How does a small helical protein hold a surface that is both oily and charged? The site on this target, an LprI-like N-terminal domain-containing protein from Alphaproteobacteria, mixes tryptophan, isoleucines and leucine with arginines, acidic residues and exposed loop backbone. A binder has to cover the nonpolar parts without stranding polar groups that would otherwise bond to water.

The target sequence is: MIWRTIILALLPATAFAQEMQVDRQQVLECFRAAPLDAAPPACIGDAAAACQRLPGGETTLGAAECLNAEAGVWDDVLNAEYRDAMARICDHGGAALAEQLRDAQRVWIAFRDTECGLRDGIWAGGTIRVIIAGNRVLRETTERALELRDLGRIE

The starting design, a 66-residue minibinder that meets the target with its first and second helices, is: QDAEDEAIRPVVDEYLEALRQAVENGQPAKVRELYESFMIQFGSQAREGSPAVQRFLDAYREAVRR

Modelled complex:
Amino acid sequence: MIWRTIILALLPATAFAQEMQVDRQQVLECFRAAPLDAAPPACIGDAAAACQRLPGGETTLGAAECLNAEAGVWDDVLNAEYRDAMARICDHGGAALAEQLRDAQRVWIAFRDTECGLRDGIWAGGTIRVIIAGNRVLRETTERALELRDLGRIE
Amino acid sequence: QDAEDEAIRPVVDEYLEALRQAVENGQPAKVRELYESFMIQFGSQAREGSPAVQRFLDAYREAVRR
């Protein structure tokens, strides 16, 4: 009975690789390299593309999971940049201006979610739907993250 | 390069079928959204000249020539 061989093959790393993961540092390097007040860098999507070349990433669902995984790293960046922008705007214009930023962010989240829902409905019935949704979330999240980073910086 | 092209072929084929349907149904907004989504996902490989990516880009160019 080869218990250890079967257990090693079934238990550790292979058990639940059904959710795709991206290289977080690749995304962060893309963010750090993005110039102030410029168009989003071409490296957006590169971590997802590398993920899609891994086993499972070539399927429609796996490709969408890769896009969502990169978008998740950009969401972490967005939340950090939002906190920094809140501090920067408060230092610039006081608590009332910082509250305007908070209100703008809440409206942006609601708009993003509503718009994504509309696009999801437009693509209903096609398997490409999940990839379209993933790319839209990635684009919206990266653009907002960079916008928040640049907010209140004069130079 | 051949292995990378083969890995993305099923997703590129999904894009091509969606493009064919959008053109057939006269849905230019969907054609444009397919291109935008494709370039987010495969922009690097387009810059590298991937043959699988070029299949979609050629079909897109034909679709928008009207």

Every structure and every shift in binding described here comes from computation, with no measurement behind it. Each candidate is built on the running best and compared with it.

## Reversing a charge

What happens if we change the binder's Glu33 to Lys? This second-helix glutamate forms salt bridges with the target's Arg119 and Arg136, hydrogen-bonds to Trp123, and lies against that ring and Ile132.

The modelled interaction gets much weaker, and the binder can no longer be placed reliably. A positive charge beside those arginines probably replaces attraction with repulsion.

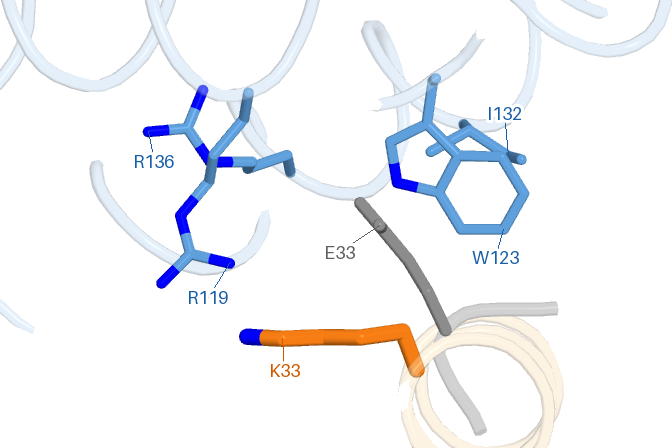
Glu33 to Lys near the target's Arg119, Trp123, Ile132 and Arg136, with the old side chain gray, the new one orange and target residues blue. In every panel, a dashed line is a polar contact in that particular model; a bond that most other predictions lack is treated as absent in the text.

## Positions 10 and 33

Suppose we change Pro10 to Ile and Glu33 to Ala instead? The first-helix proline only grazes the target's Glu58, while the glutamate has the partners just described.

Here the modelled interaction weakens, again with an uncertain placement. Alanine can form neither salt bridges nor a side-chain hydrogen bond, a plausible cause, though Ile10 may contribute. The starting design remains the running best.

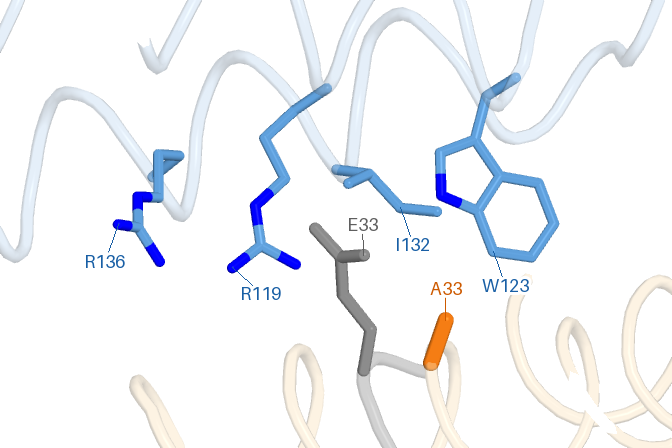
Glu33 to Ala, with the target's Arg119, Trp123, Ile132 and Arg136.

## A change on each helix

What about Glu14 to Leu together with Leu34 to Ile? On the first helix, Glu14 hydrogen-bonds to the target's Thr60; on the second, Leu34 rests against the target's Trp123.

The modelled interaction becomes much stronger, and this candidate is the new running best. Leu14 makes nonpolar contact with Thr60, and Ile34 stays on Trp123. The binder's Ile8, Pro10 and Val11 gain contacts with the target's Arg53, Glu58 and Gln52 respectively, while Val11 leaves Ile131 and Lys30 leaves Ile122. Leucine may be cheaper to bury than a carboxylate, but we cannot divide the credit between the changes.

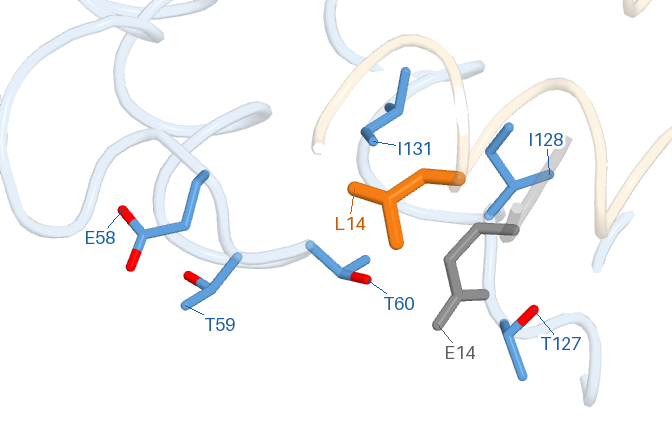
Glu14 to Leu, with target residues including Glu58, Thr60, Ile128 and Ile131.

## Larger nonpolar side chains

How does the second helix take Lys30 to Trp and Ser44 to Leu? The lysine lies against the target's Trp123, and the serine hydrogen-bonds to the target's Asp46 and the backbone of Ala42.

The result is a far weaker modelled interaction. Trp30 touches Ile122 and Trp123, and Leu44 reaches Ala49, but the serine's hydrogen bonds are gone and several first-helix contacts slip. The added nonpolar contact apparently fails to cover those losses.

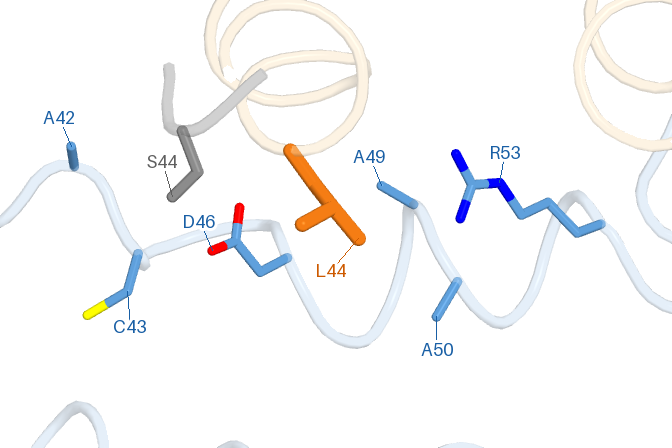
Ser44 to Leu, with target residues including Ala42, Asp46 and Ala49.

## The glutamines

What follows from Gln41 to Thr and Gln45 to Arg? Gln41 hydrogen-bonds to the target's Gln52 and touches Leu67, whereas Gln45 merely brushes the target's Asp46 and Ala49.

The modelled interaction weakens sharply. The binder shifts, with Thr41 touching Ile131 and bonding to Asn135, and its bond to Gln52 now involving backbone. Arg45 ends up against the target's Arg53. Repulsion between them is a likely cost, and threonine's shorter reach may be another.

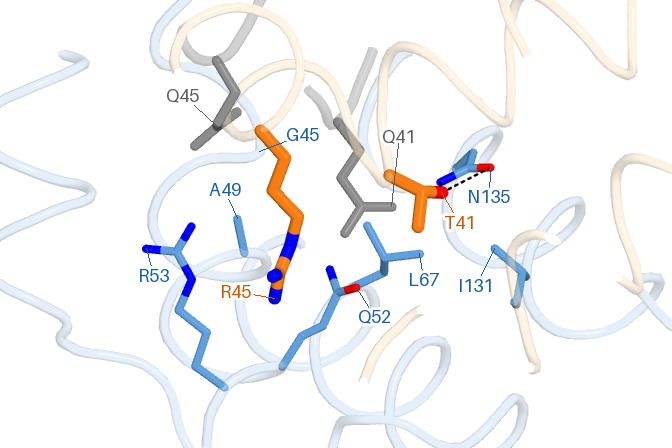
Gln41 to Thr and Gln45 to Arg, with target residues including Gln52, Arg53, Leu67 and Asn135.

## An added methyl group

Does Ser44 to Thr matter, given the serine's bonds to the target's Asp46 and Ala42 backbone?

The modelled interaction is essentially unchanged, so serine stays. Threonine preserves those bonds and adds some contact with Asp46. The hydroxyl seems to do the work, with room for a methyl beside it.

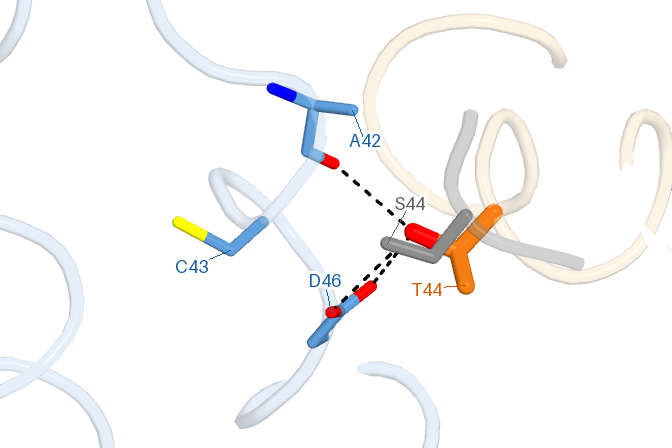
Ser44 to Thr, with the target's Ala42, Cys43 and Asp46.

## A ring and an amide

Where do Glu4 to Phe and Lys30 to Asn lead? In the running best, Glu4, early in the first helix, hardly meets the target's Arg53, and Lys30 leans on Trp123.

They leave the modelled interaction much weaker. Phe4 settles against Arg53 and Asn30 still touches Trp123, but the binder's Ile8, Val11 and Ile40 each lose a contact. Some polar contacts appear elsewhere, so the interface does not clearly explain so large a drop.

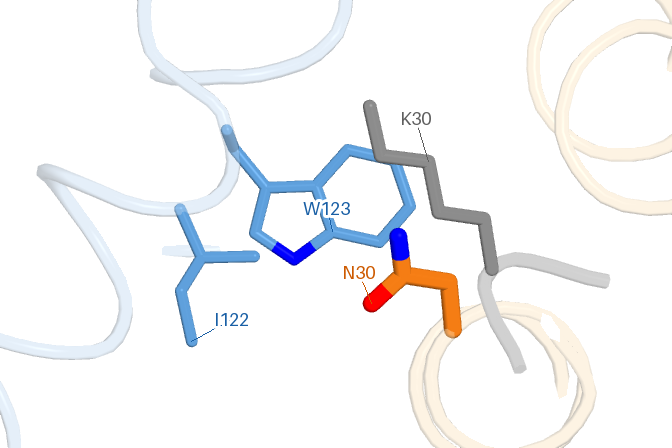
Lys30 to Asn, with the target's Ile122 and Trp123.

## Positions 30 and 40

And Lys30 to Arg with Ile40 to Leu? The lysine's partner is still Trp123, and the second-helix isoleucine sits against the target's Asn135, Leu138 and Arg139.

The modelled interaction gets stronger, and both changes enter the running best. Arg30 keeps the tryptophan contact and hydrogen-bonds to the target's backbone at Ile122 and Ala124. Leu40 adds contact with the target's Ile44, although the binder's Ser37 stops bonding to Asn135. Arginine's broad guanidinium group can bridge backbone carbonyls, which could account for the gain.

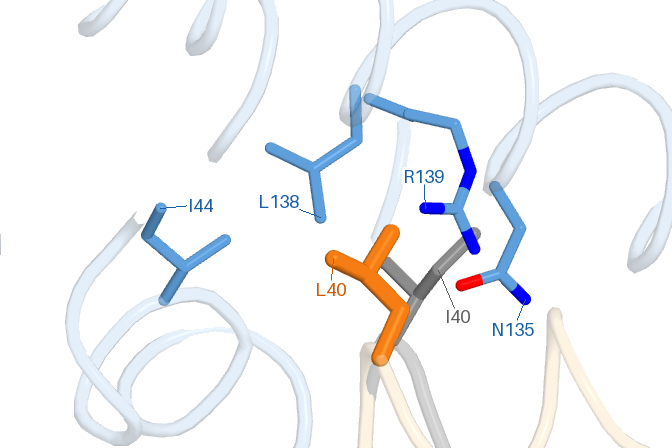
Ile40 to Leu, with the target's Ile44, Asn135, Leu138 and Arg139.

## An aromatic at position 33

What does Glu33 to Tyr do? The glutamate now pairs with the target's Arg136, hydrogen-bonds to Trp123, and touches that ring and Ile132.

It weakens the modelled interaction greatly. Tyrosine lies against Arg119, Trp123 and Ile132 but supplies neither the salt bridge nor the hydrogen bond. As with lysine and alanine, the missing carboxylate is the likely problem.

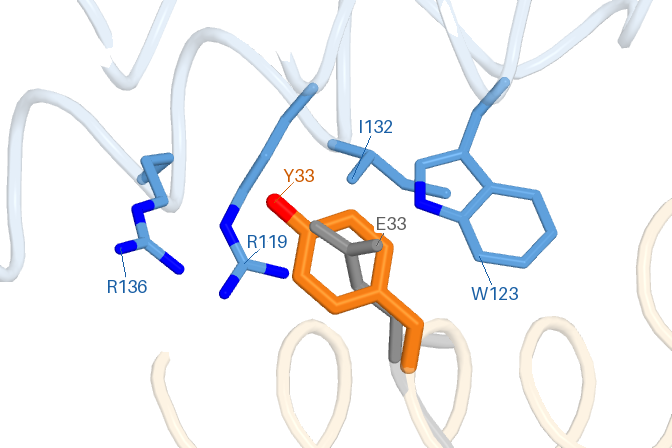
Glu33 to Tyr, with the target's Arg119, Trp123, Ile132 and Arg136.

## Along the second helix

How do Ile34 to Tyr and Arg47 to Lys fare? Ile34 touches the target's Trp123, and Arg47 touches the target's Ala42.

A much weaker modelled interaction results. Tyr34 meets Ile128 and Ile132 in place of Trp123, Lys47 scarcely reaches Ala42, and the binder's Arg30 loses its bond to Ile122. The bulky ring may disturb the fit around the tryptophan, though it is not tested alone.

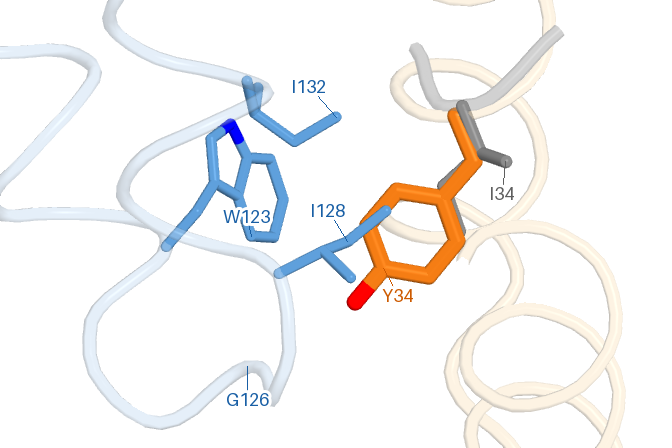
Ile34 to Tyr, with the target's Trp123, Gly126, Ile128 and Ile132.

## Branched side chains

What if we change Leu14 to Thr and Glu33 to Val? The leucine covers the target's Thr60, and the glutamate engages Trp123, Ile132 and Arg136.

The modelled interaction falls off steeply, leaving no trustworthy arrangement to inspect. Losing the carboxylate could be enough to explain this, so we learn little about Thr14.

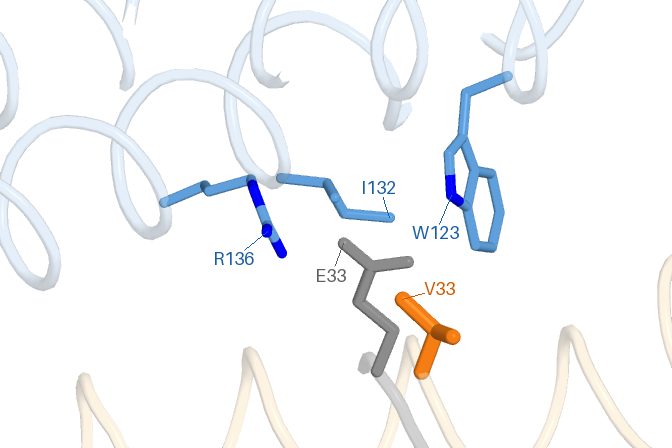
Glu33 to Val, with the target's Trp123, Ile132 and Arg136.

## An acid at position 47

What comes of Arg47 to Glu, a charge reversal in the residue touching the target's Ala42?

The modelled interaction stays about level, and arginine is retained. Glu47 only skims Ala42, and the binder's Leu14 loses contact with Thr60 at no evident cost. With no salt bridge to break, position 47 appears tolerant, which points toward Tyr34 as the trouble in the earlier pair.

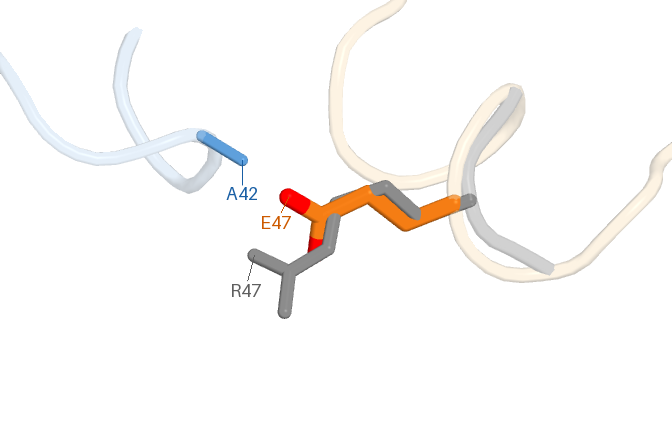
Arg47 to Glu, with the target's Ala42.

## Exchanging isomers

What do we learn from Leu40 to Ile, with Arg30 kept? The leucine touches the target's Ile44, Asn135, Leu138 and Arg139.

There is no appreciable difference in the modelled interaction, and leucine stays. Isoleucine gives up Ile44, while the binder's Ser37 regains its bonding to Asn135. Since either isomer serves, the earlier gain probably belongs mainly to Arg30.

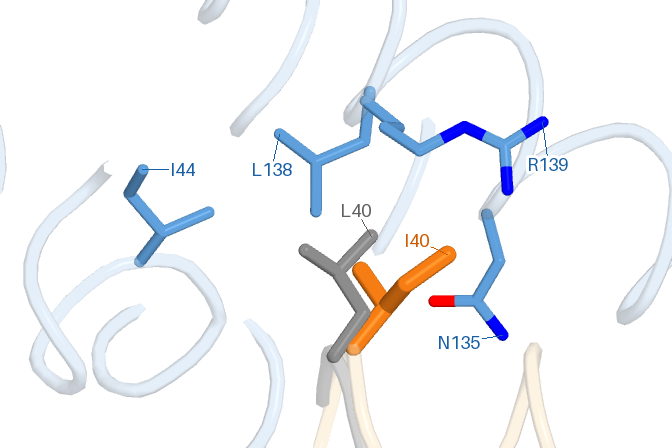
Leu40 to Ile, with the target's Ile44, Asn135, Leu138 and Arg139.

## A pair of rings

How does the interface respond to Leu14 to Tyr and Arg30 to Phe? Leu14 meets the target's Thr60, while Arg30 lies on Trp123 and bonds to the backbone of Ile122 and Ala124.

The modelled interaction is far weaker. Tyr14 spreads across Glu58, Thr59 and Thr60 and bonds to the Glu58 backbone, and Phe30 touches Ile122 and Trp123. Phenylalanine cannot replace arginine's hydrogen bonds, which may outweigh the new contacts, though tyrosine could carry its own cost.

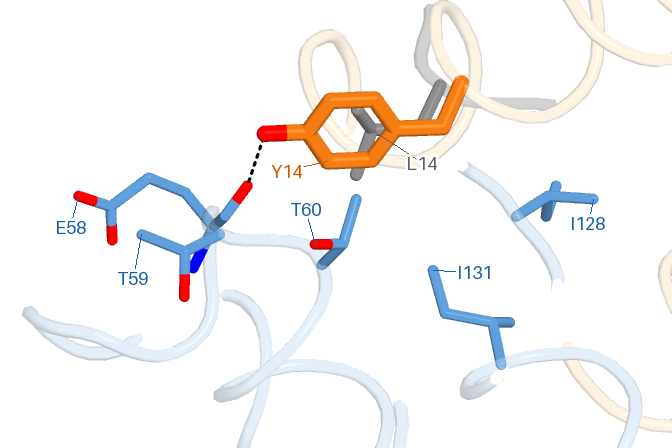
Leu14 to Tyr, with target residues including Glu58, Thr59 and Thr60.

## Shorter side chains

What about Arg30 to Leu and Gln45 to Ser? The arginine holds the target's backbone beside Trp123, and the glutamine has only slight contact with Asp46 and Ala49.

This pair makes the modelled interaction much weaker. Leu30 reaches Trp123 without any backbone bonds, Ser45 finds no lasting partner, and the binder's Ile34, Phe42 and Arg47 lose contacts. Because Gln45 touches so little, losing arginine is the likelier cause.

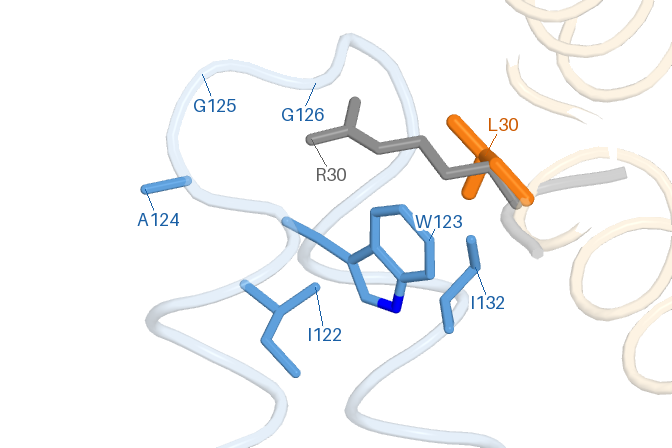
Arg30 to Leu, with target residues including Ile122, Trp123 and Ala124.

## Valine on both helices

Suppose we combine Ala7 to Val with Glu33 to Val? The first-helix alanine touches the target's Arg53, and the glutamate sits among Trp123, Ile132 and Arg136.

The modelled interaction weakens drastically, and the binder's position is uncertain. Every replacement of Glu33 has accompanied a loss, so we cannot fairly judge Val7.

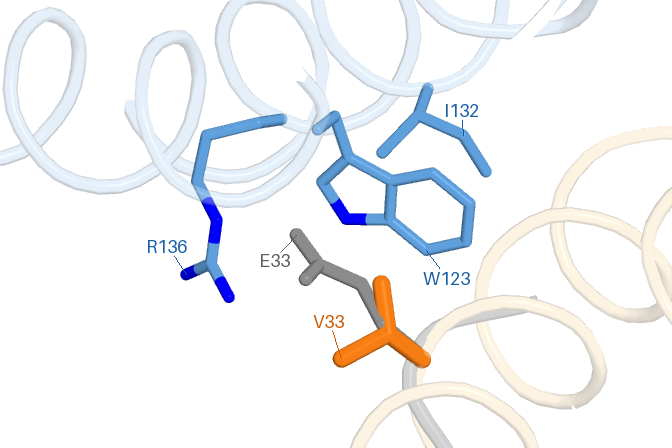
Glu33 to Val, shown with the target's Trp123, Ile132 and Arg136.

## Moving a branch point

What does Ile8 to Leu do on the first helix, where the isoleucine rests against the target's Arg53?

The modelled interaction strengthens, making this the running best. Leu8 keeps Arg53 and also reaches Ala49, while the binder's Glu4 gains contact with Arg53, including a hydrogen bond involving backbone. Leucine branches farther from the main chain and favors helices, and either property may help seat this end.

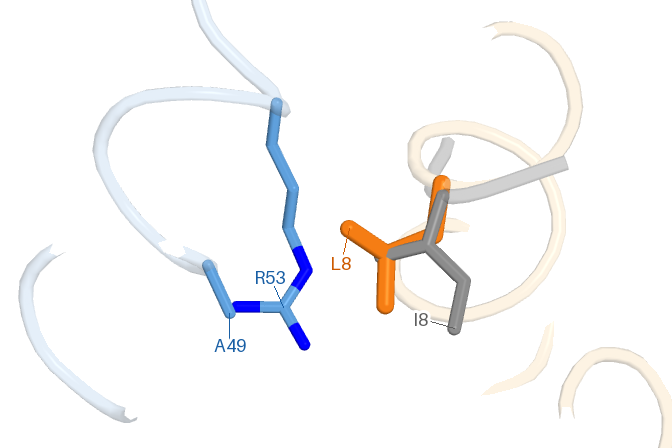
Ile8 to Leu, with the target's Ala49 and Arg53.

## What this target wants

The best design overall carries Ile8 to Leu, Glu14 to Leu, Lys30 to Arg, Leu34 to Ile and Ile40 to Leu. Its interface is confidently modelled, and its predicted binding is much stronger than that of the starting design.

Its sequence is: QDAEDEALRPVVDLYLEALRQAVENGQPARVREIYESFMLQFGSQAREGSPAVQRFLDAYREAVRR

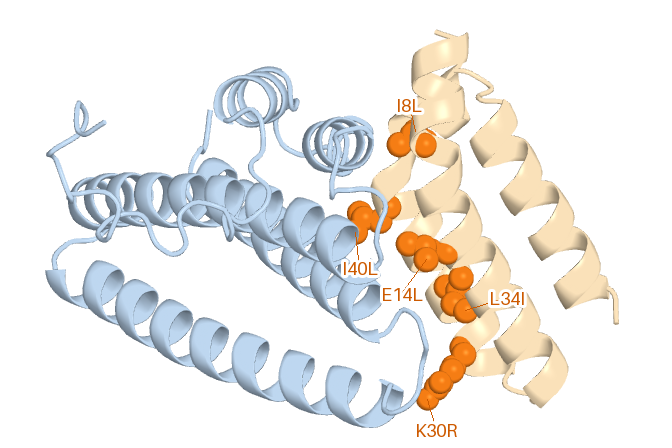
The final complex, with the target pale blue, the binder pale orange and side chains that differ from the start as orange spheres.

The predictions favor specific polar partners around the target's Trp123: glutamate at binder position 33 to engage that ring and Arg136, and arginine at 30 to bond to the nearby backbone. They also favor aliphatic side chains, with leucine at 8 against the target's Ala49 and Arg53, leucine or isoleucine at 40, and leucine at 14 with isoleucine at 34, a pair whose benefit is seen only together.

A small hydroxyl side chain suits position 44, facing the target's Asp46, and 47 accepts either charge. The binder's Gln41 bonds to Gln52, and its Tyr15 covers Ile128 and Ile131 while bonding to Asn135, but neither is tested alone.

Above all, the predictions disfavor removing the carboxylate at 33. On the less certain evidence of paired changes, they also discourage nonpolar or short side chains at 30, a bulky ring at 34, and a positive charge at 45 beside the target's Arg53. On this surface, extra nonpolar contact is a poor predicted trade for a well-placed salt bridge or hydrogen bonds to the target's backbone.